Tuning an antibody Fv against a Rieske domain protein

The target is a Rieske domain-containing protein, from a family known for iron-sulfur clusters. The site is a patch of loops and neighboring strands, and the binder is an antibody Fv with a heavy chain (HC) and a light chain (LC).

Target: MWVKVLDSAPKEGTMVKVTADDKNLFVTMNNGTLYAAENRCPHEDIELTLGCLKGNRVKCSLHGYSFDLVTGDSSEEDVDNMLTYPVKQENNEIYIEV

Starting Fv: VH: EVQLVESGGGLIQPGGSLRLSCVVSGFTFSKYAMSWIRQAPGKGLEWVSVISEDGVAYYADSVKGRFTISRDSSQNTLYLQMNSLRAEDTAVYYCARVYNKFTAWGQGTLVTVSS VL: DIQMTQSPSPLSASVGDRVTITCQASQDIDDFVNWYQQKPGKAPKLLIHDADKLYAGVPSRFSGSGSGTDFTFTISSLQPEDIATYYCQQNFGLQVTFGGGTKVEIK

Computed backbone of the complex, before any changes:
């Protein structure tokens, strides 16, 4: 099911916290592509929006582990993947599929 | 043991279509993104496409609009539908696990596009 | 797209030599580089990820270093089974790209 989460896309290079179906998520516009993921670092449960974007990854603020925006894959082999979600823009509005 | 087995390659004329399959075993398929990478004979490696565990697909610019990656978790199978094939698509096509680093690879299937 | 320029290619060395291969990225890509080995007729195999992290089960004679634009892959003592082509790969951008490869031969 597609849920509206924002009236417009985030500014390029920023992460915006959103809620969909009681899930804590974020949306980002990174190098012209929209991504959405669970706003939780798999290692320490800290919000990923407290971290930063580097290339096509989000870096967690606590230990600096990075997670790929396409796949959620962790830079550390023993850390679980970040959960990713389908995201789209229609009529300037942003939707996540939950 | 992790295994990836590609099939569906062959000889095709320019403008034709082929569908490649990659059957996987030895890991939980639904938990991993999957990719296609190709290698033209005697040449280097070129990434083609990735599909996330949730089915979101991304493509190299050279194949956008012509190729479609898909997955079927019930059959542990990754697919690549290749349409409007060109001579420059001639390559060995590998399926690989993940995308940001390719941790496991199949042995490849040869696609030859020739008049 | 981010271009990866790999050198030397080809490379001839003797068993026991220290072998060094470099990749140069067309922009700053942090440490987002992986290295692969491809033996003739075989699929590639991951050796090094994130510039300097040895993948599980890979012999310790293989190593990597670098950040920014300049990256180095080293075989500390070349063995006969290390005859292969080696590729760097960036994953900084959405469009994944590989270096052109370095064929390592025994002279």
């Amino acid at each position: 099911m597609w849920v509206k989460v924002l009236d417009s896309a985030p500014k390029e290079g920023t992460m915006v916290k959103v809620t969909a179906d009681d899930k804590n998520l974020f949306v980002t516009m990174n190098n012209g592509t929209l991504y959405a993921a669970e706003n939780r670092c798999p290692h320490e449960d800290i919000e990923l929006t407290l971290g930063c974007l580097k290339g096509n990854r989000v870096k967690c603020s606590l230990h600096g582990y990075s997670f790929d925006l396409v796949t959620g894959d962790s830079s550390e082999e023993d850390v679980d993947n970040m959960l990713t979600y389908p995201v789209k823009q229609e009529n300037n509005e942003i939707y996540i599929e939950v | 043991e992790v295994q990836l087995v590609e099939s569906g390659g062959g000889l095709i004329q320019p403008g034709g279509s082929l569908r490649l399959s990659c059957v996987v075993s030895g890991f939980t398929f639904s938990k991993y993104a999957m990719s296609w990478i190709r290698q033209a004979p005697g040449k280097g490696l070129e990434w083609v496409s990735v599909i996330s565990e949730d089915g979101v697909a991304y493509y190299a610019d050279s194949v956008k609009g012509r190729f479609t990656i898909s997955r079927d978790s019930s059959q542990n199978t990754l697919y690549l539908q290749m349409n409007s094939l060109r001579a420059e698509d001639t390559a060995v096509y590998y399926c690989a696990r993940v995308y940001n680093k390719f941790t496991a690879w199949g042995q490849g299937t040869l696609v030859t596009v020739s008049s | 797209d981010i271009q990866m320029t790999q050198s030397p290619s080809p490379l001839s060395a003797s068993v026991g030599d220290r072998v060094t291969i470099t990749c140069q990225a067309s922009q700053d890509i942090d440490d987002f580089v992986n290295w692969y080995q491809q033996k003739p007729g075989k699929a590639p195999k991951l050796l090094i990820h994130d510039a300097d992290k040895l993948y599980a089960g890979v012999p310790s004679r293989f190593s990597g270093s670098g950040s920014g634009t300049d990256f180095t892959f080293t075989i500390s003592s070349l063995q006969p089974e290390d005859i292969a082509t080696y590729y760097c790969q960036q994953n900084f951008g959405l469009q994944v790209t590989f270096g052109g490869g370095t064929k390592v031969e025994i002279k």

Numbering is sequential along each chain, with no antibody scheme applied. Initially, the HC sits against target D68, V70, T71 and D73, while the LC covers target K54 through R57 and reaches E76 and E77. Nothing here is measured in a lab: every structure is computed, and every effect is judged from the modelled interface.

The first candidate is HC Y99D with LC Y55H. HC Y99 rests against target D68, V70 and T71, and LC Y55 against target E77. The predicted effect is strongly negative, and the model cannot place the Fv reliably. An aspartate may be repelled near target D68 and D73, though either change could be responsible.

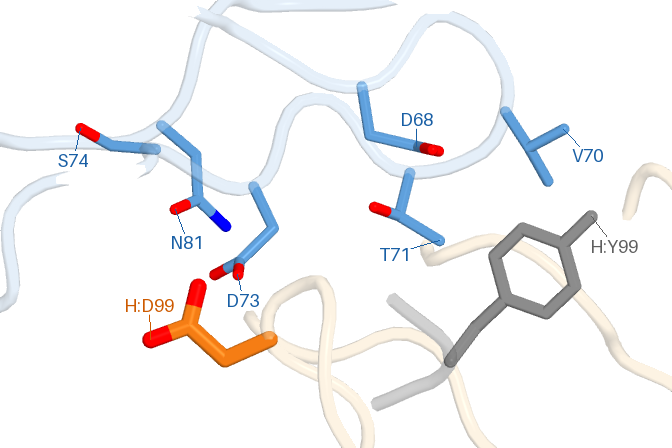
HC Y99D superposed near target D68, V70, T71 and D73, with the old side chain gray, the new one orange and target residues blue. In every panel, a dashed line is a polar contact in that particular model; the description keeps to bonds found in a majority of the models.

Next is HC E53F/Y99K, again from the start. In CDR-H2, E53 only grazes target T71 and T84, while Y99 in CDR-H3 lies on target D68, V70 and T71. The result is a large predicted gain, and this becomes the current lead. The pose shifts: F53 settles against target N81, M82 and L83, and K99 meets target D73 and hydrogen bonds to S74 and N81. HC S52 and D54 gain hydrogen bonds to target T84, although HC V98 and N100 give up some contacts. A ring to bury and a positive charge beside an acidic loop both plausibly help, but the credit is shared.

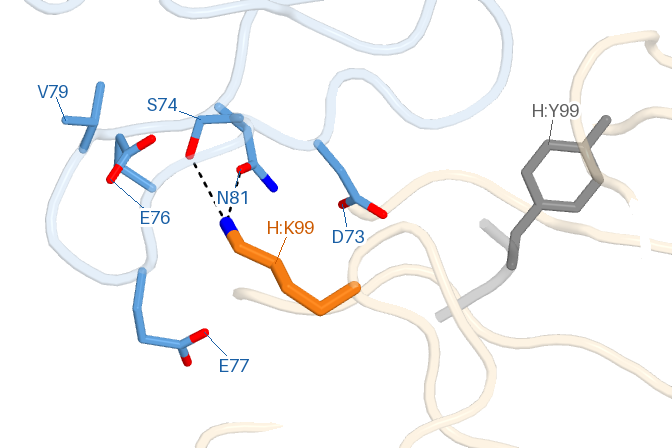
HC Y99K, with the designs superposed, beside target D73, S74, E77 and N81.

HC N100Y comes with LC L94R. N100 hydrogen bonds to target D73 and S74, and L94 touches target T33 and V70. The pair is predicted to destabilize the complex. Y100 reaches widely, including target R57, S66, D68 and S75, while R94 keeps only V70. The added contacts do not explain the loss; perhaps a charge fits poorly beside that valine.

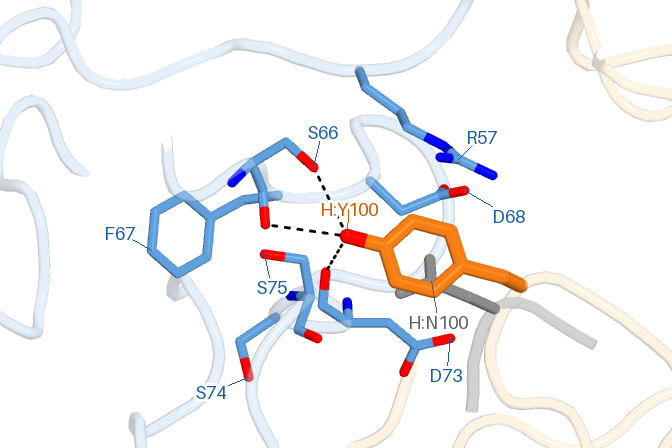
HC N100Y among target R57, S66, D68, D73, S74 and S75.

LC F32Y/F92M changes two rings. F32 lies against target K54 and R57, while F92 covers target G55 and makes a backbone hydrogen bond with N56. The pair is predicted to be tolerated, and the current lead stays. Both positions keep their contacts, and Y32 adds a hydrogen bond to the K54 backbone without evident benefit. Methionine seems able to stand in at 92.

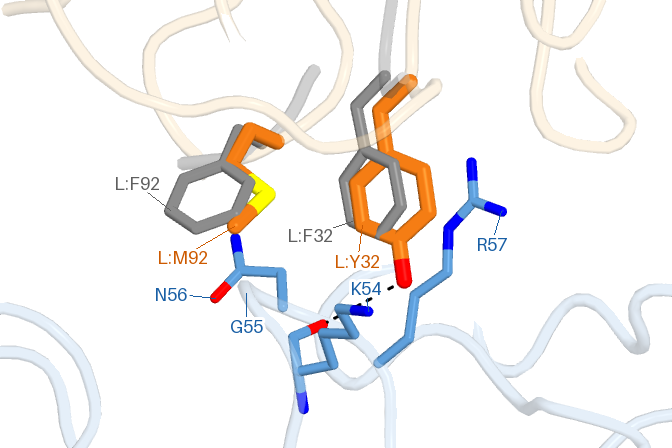
LC F32Y/F92M beside target K54, G55, N56 and R57.

In LC I29V/L94P, I29 has no lasting target contact, and L94 touches target T33 and V70. The predicted effect is neutral, so neither change is kept. V29 stays out of contact, P94 moves to target N31, and LC D50 loses its salt bridge to target R57. Apparently this edge of the interface allows some rearrangement.

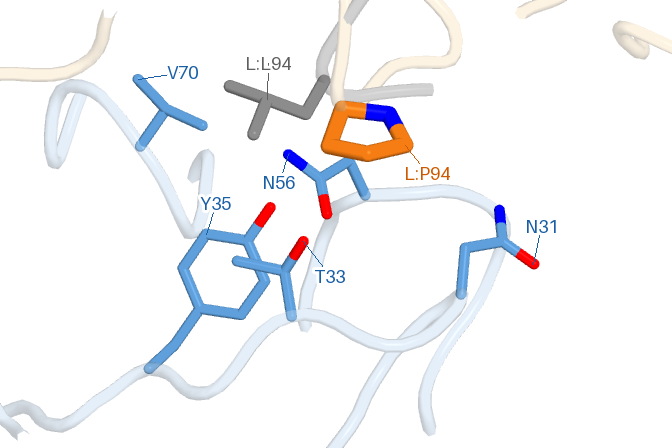
LC L94P near target N31, T33 and V70.

HC V98W is paired with LC F92M. V98 only brushes target T71 and D73, and F92 sits at target G55 and N56. This is a predicted loss. W98 leans on T71 and M92 still covers G55, but hydrogen bonds from HC K99 and N100 to the target are reshuffled. Since F92M was tolerated earlier, the likelier cause is tryptophan crowding CDR-H3.

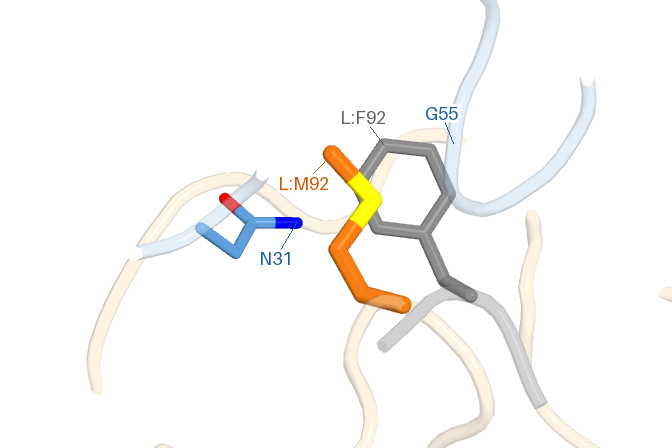
LC F92M beside target N31 and G55.

Another candidate combines HC S52I and LC F92G. S52 touches target T71 and hydrogen bonds to T84, while F92 covers target G55. The combination is predicted to be severely damaging, with no dependable binding arrangement. Isoleucine may be too large for the serine's space, and glycine leaves no side chain to cover the target loop.

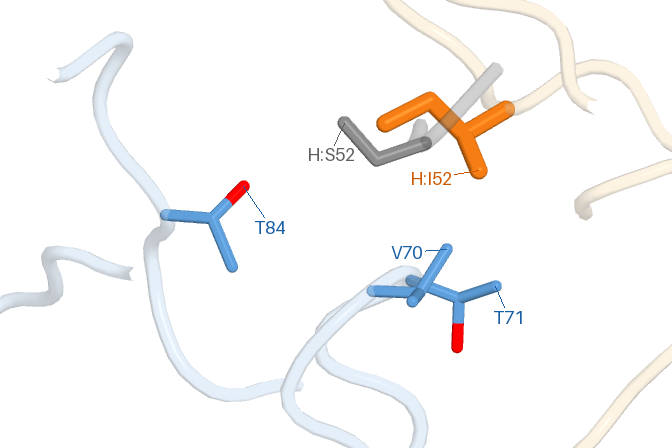
HC S52I near target V70, T71 and T84.

HC K99L with LC F32E replaces the lysine at target D73, S74 and N81 and the ring at target K54 and R57. The predicted loss is large. L99 still touches D73, but its side chain cannot hydrogen bond. E32 makes no stable contact despite the basic residues nearby, and the salt bridge from LC D50 to target R57 disappears. Complementary charge seems a poor substitute for the ring, though losing the lysine may matter as much.

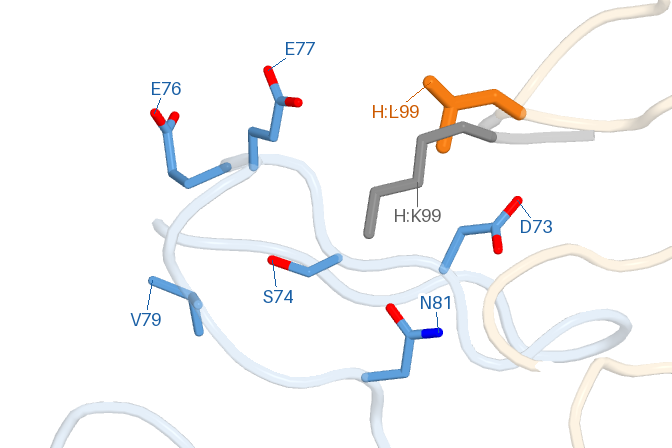
HC K99L beside target D73, S74 and N81.

HC S52T with LC F92S alters the serine at target T71 and T84 and the ring over target G55. It is predicted to destabilize the complex sharply. T52 hardly reaches the target, and the neighboring HC F53 and D54 lose contacts with target N81, L83 and T84. S92 keeps the backbone bond to N56 but uncovers G55. Branching at 52 may displace CDR-H2, and a small residue at 92 may compound the problem.

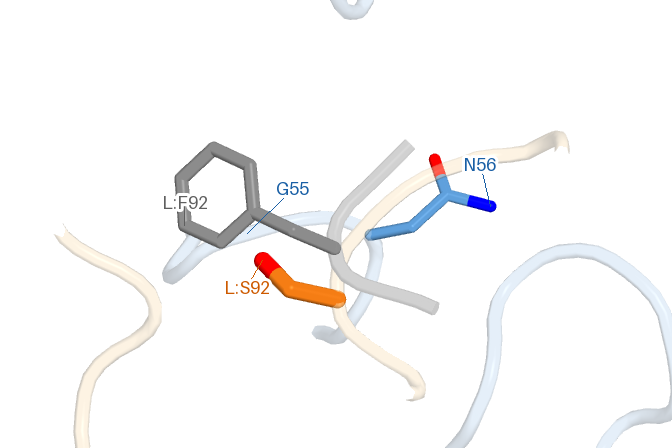
LC F92S beside target G55 and N56.

HC K99N/N100S changes the CDR-H3 pair that hydrogen bonds to target D73, S74 and N81. The predicted effect is negative. N99 bonds to the backbone of target S74, E76 and E77, and S100 keeps its backbone bond to D73. Meanwhile, HC A33 leaves target T71, and HC S52 and D54 lose bonds to T84. The new CDR-H3 contacts may come at the expense of the CDR-H2 fit.

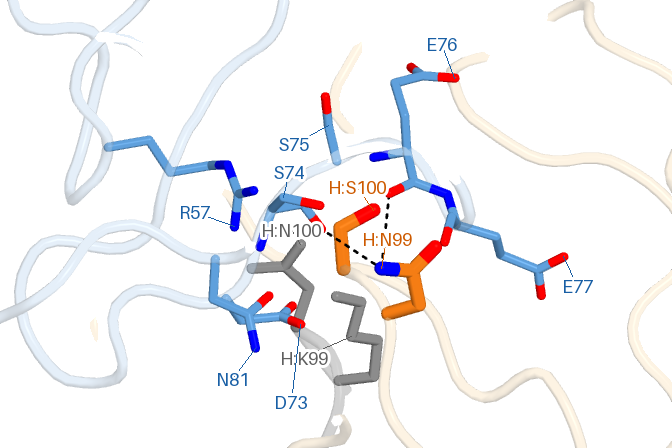
HC K99N/N100S along target D73 through E77 and N81.

HC V56L arrives with LC D30W. V56 lies against target T84, Y85 and P86, and D30 forms a salt bridge with target K54. The pair is predicted to be advantageous and becomes the current lead. L56 keeps the same partners, W30 rests against K54, and LC F32 extends its contact to target G55. The salt bridge goes, as do hydrogen bonds from HC S52 to target T84 and HC N100 to target S74. Fuller nonpolar coverage probably outweighs these, though neither change is tested alone.

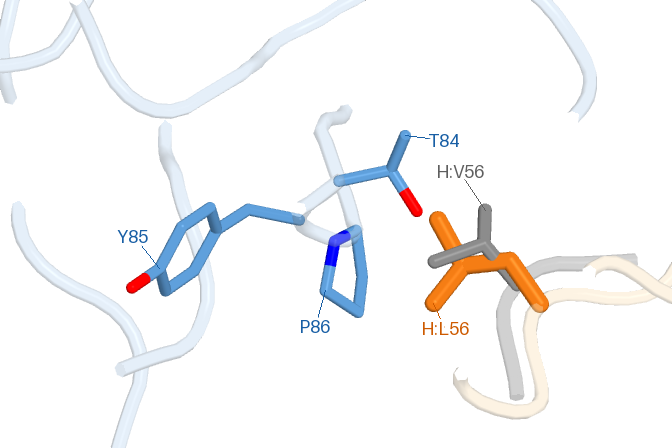
HC V56L against target T84, Y85 and P86.

On that background comes HC L56M with LC L94G. L56 covers target T84 through P86, and L94 touches target V70. The outcome is a large predicted loss. M56 keeps the same partners, whereas G94 only skims target Y35 and V70. Proline was tolerated at 94, so glycine's flexibility may matter more than the missing contact; the methionine could also contribute.

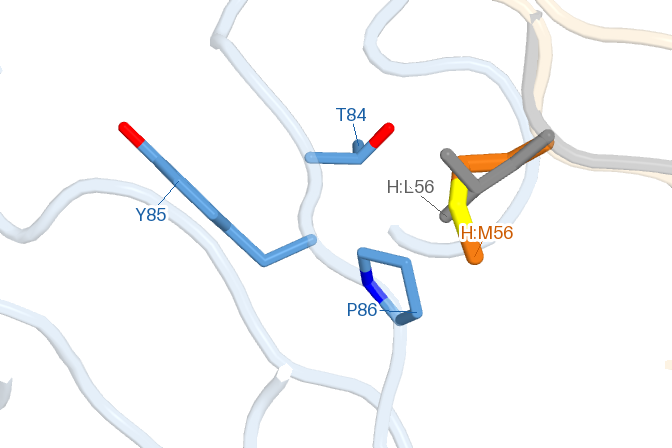
HC L56M against target T84, Y85 and P86.

HC F53N/L56I changes the ring at target N81 through L83 and the leucine at target T84 through P86. The predicted effect is strongly negative. I56 retains its contacts, but N53 has only a faint touch on target T71 and N81, and HC K99 loses its bond to target S74. This suggests the ring at 53 is an important anchor.

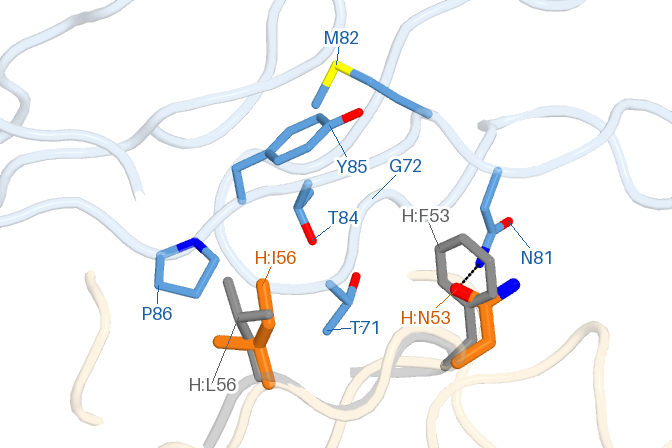
HC F53N/L56I near target T71, N81, M82 and T84 through P86.

In HC D54N/K99Y, D54 hydrogen bonds to target T84, and K99 engages target D73, S74 and N81. The pair is predicted to be damaging. N54 keeps the hydrogen bonds, while Y99 returns to target V70 and T71, and HC N100 loses its backbone bond to D73. With the change at 54 so conservative, losing the lysine is the likelier cause.

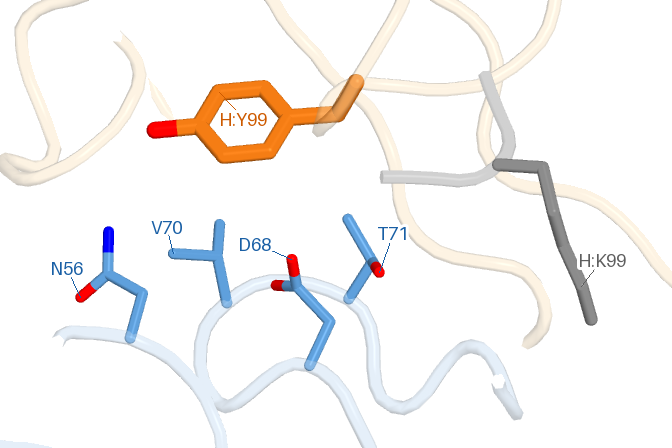
HC K99Y, with the designs superposed, near target D68, V70 and T71.

LC D50E/G93L alters the salt bridge to target R57 and a glycine that just grazes target N30, N31 and N56. A predicted loss follows. L93 gains contact with N31 and a backbone bond to N56, but E50 finds no steady partner, and LC F32 leaves target G55. The longer acid may miss R57, or the leucine may disturb the nearby fit.

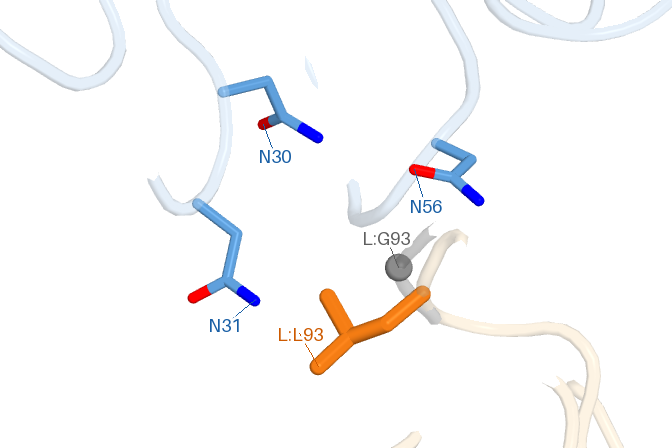
LC G93L beside target N30, N31 and N56.

HC V98Y is combined with LC F92L. V98 makes only slight contact with target T71 and D73, while F92 covers target G55 and now has a backbone bond to N30. The changes are predicted to destabilize the complex greatly, leaving no credible pose. As with tryptophan, a ring at 98 may crowd CDR-H3, although the leucine cannot be ruled out.

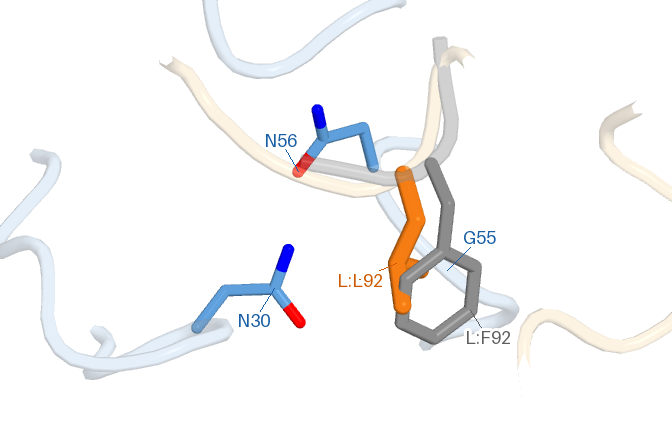
LC F92L near target N30, G55 and N56.

The best design overall carries HC E53F/V56L/Y99K and LC D30W. It is a large predicted gain over the start, with a confidently modelled interface.

Final Fv: VH: EVQLVESGGGLIQPGGSLRLSCVVSGFTFSKYAMSWIRQAPGKGLEWVSVISFDGLAYYADSVKGRFTISRDSSQNTLYLQMNSLRAEDTAVYYCARVKNKFTAWGQGTLVTVSS VL: DIQMTQSPSPLSASVGDRVTITCQASQDIWDFVNWYQQKPGKAPKLLIHDADKLYAGVPSRFSGSGSGTDFTFTISSLQPEDIATYYCQQNFGLQVTFGGGTKVEIK

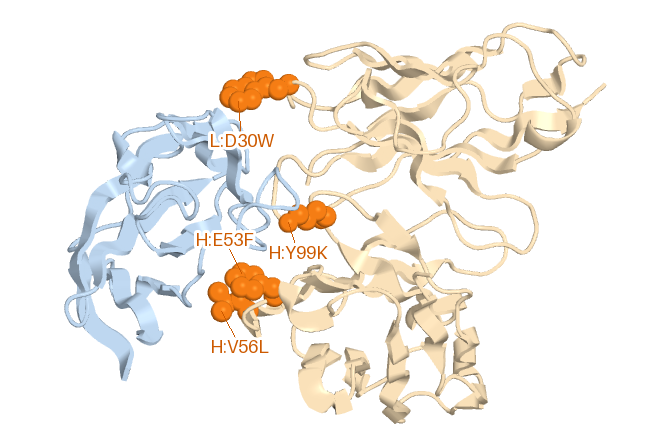
The final complex, with the target pale blue, the Fv pale orange and changed side chains as orange spheres.

The predictions favor a CDR-H2 that follows target N81 through P86, with an aromatic at HC 53, a hydrogen bonding residue at 54 and leucine at 56. They favor lysine at HC 99 beside target D73 and S74, supported by N100. On the LC, they favor rings at 30 and 32 along target K54, phenylalanine or methionine at 92 over G55, and aspartate at 50 facing R57.

Because the changes come in pairs, the cautions are tentative: avoid branching at HC 52, large rings at HC 98, acids at HC 99 or LC 32, small residues at LC 92 and glycine at LC 94. Extra hydrogen bonds or salt bridges alone do not reliably improve predicted binding here.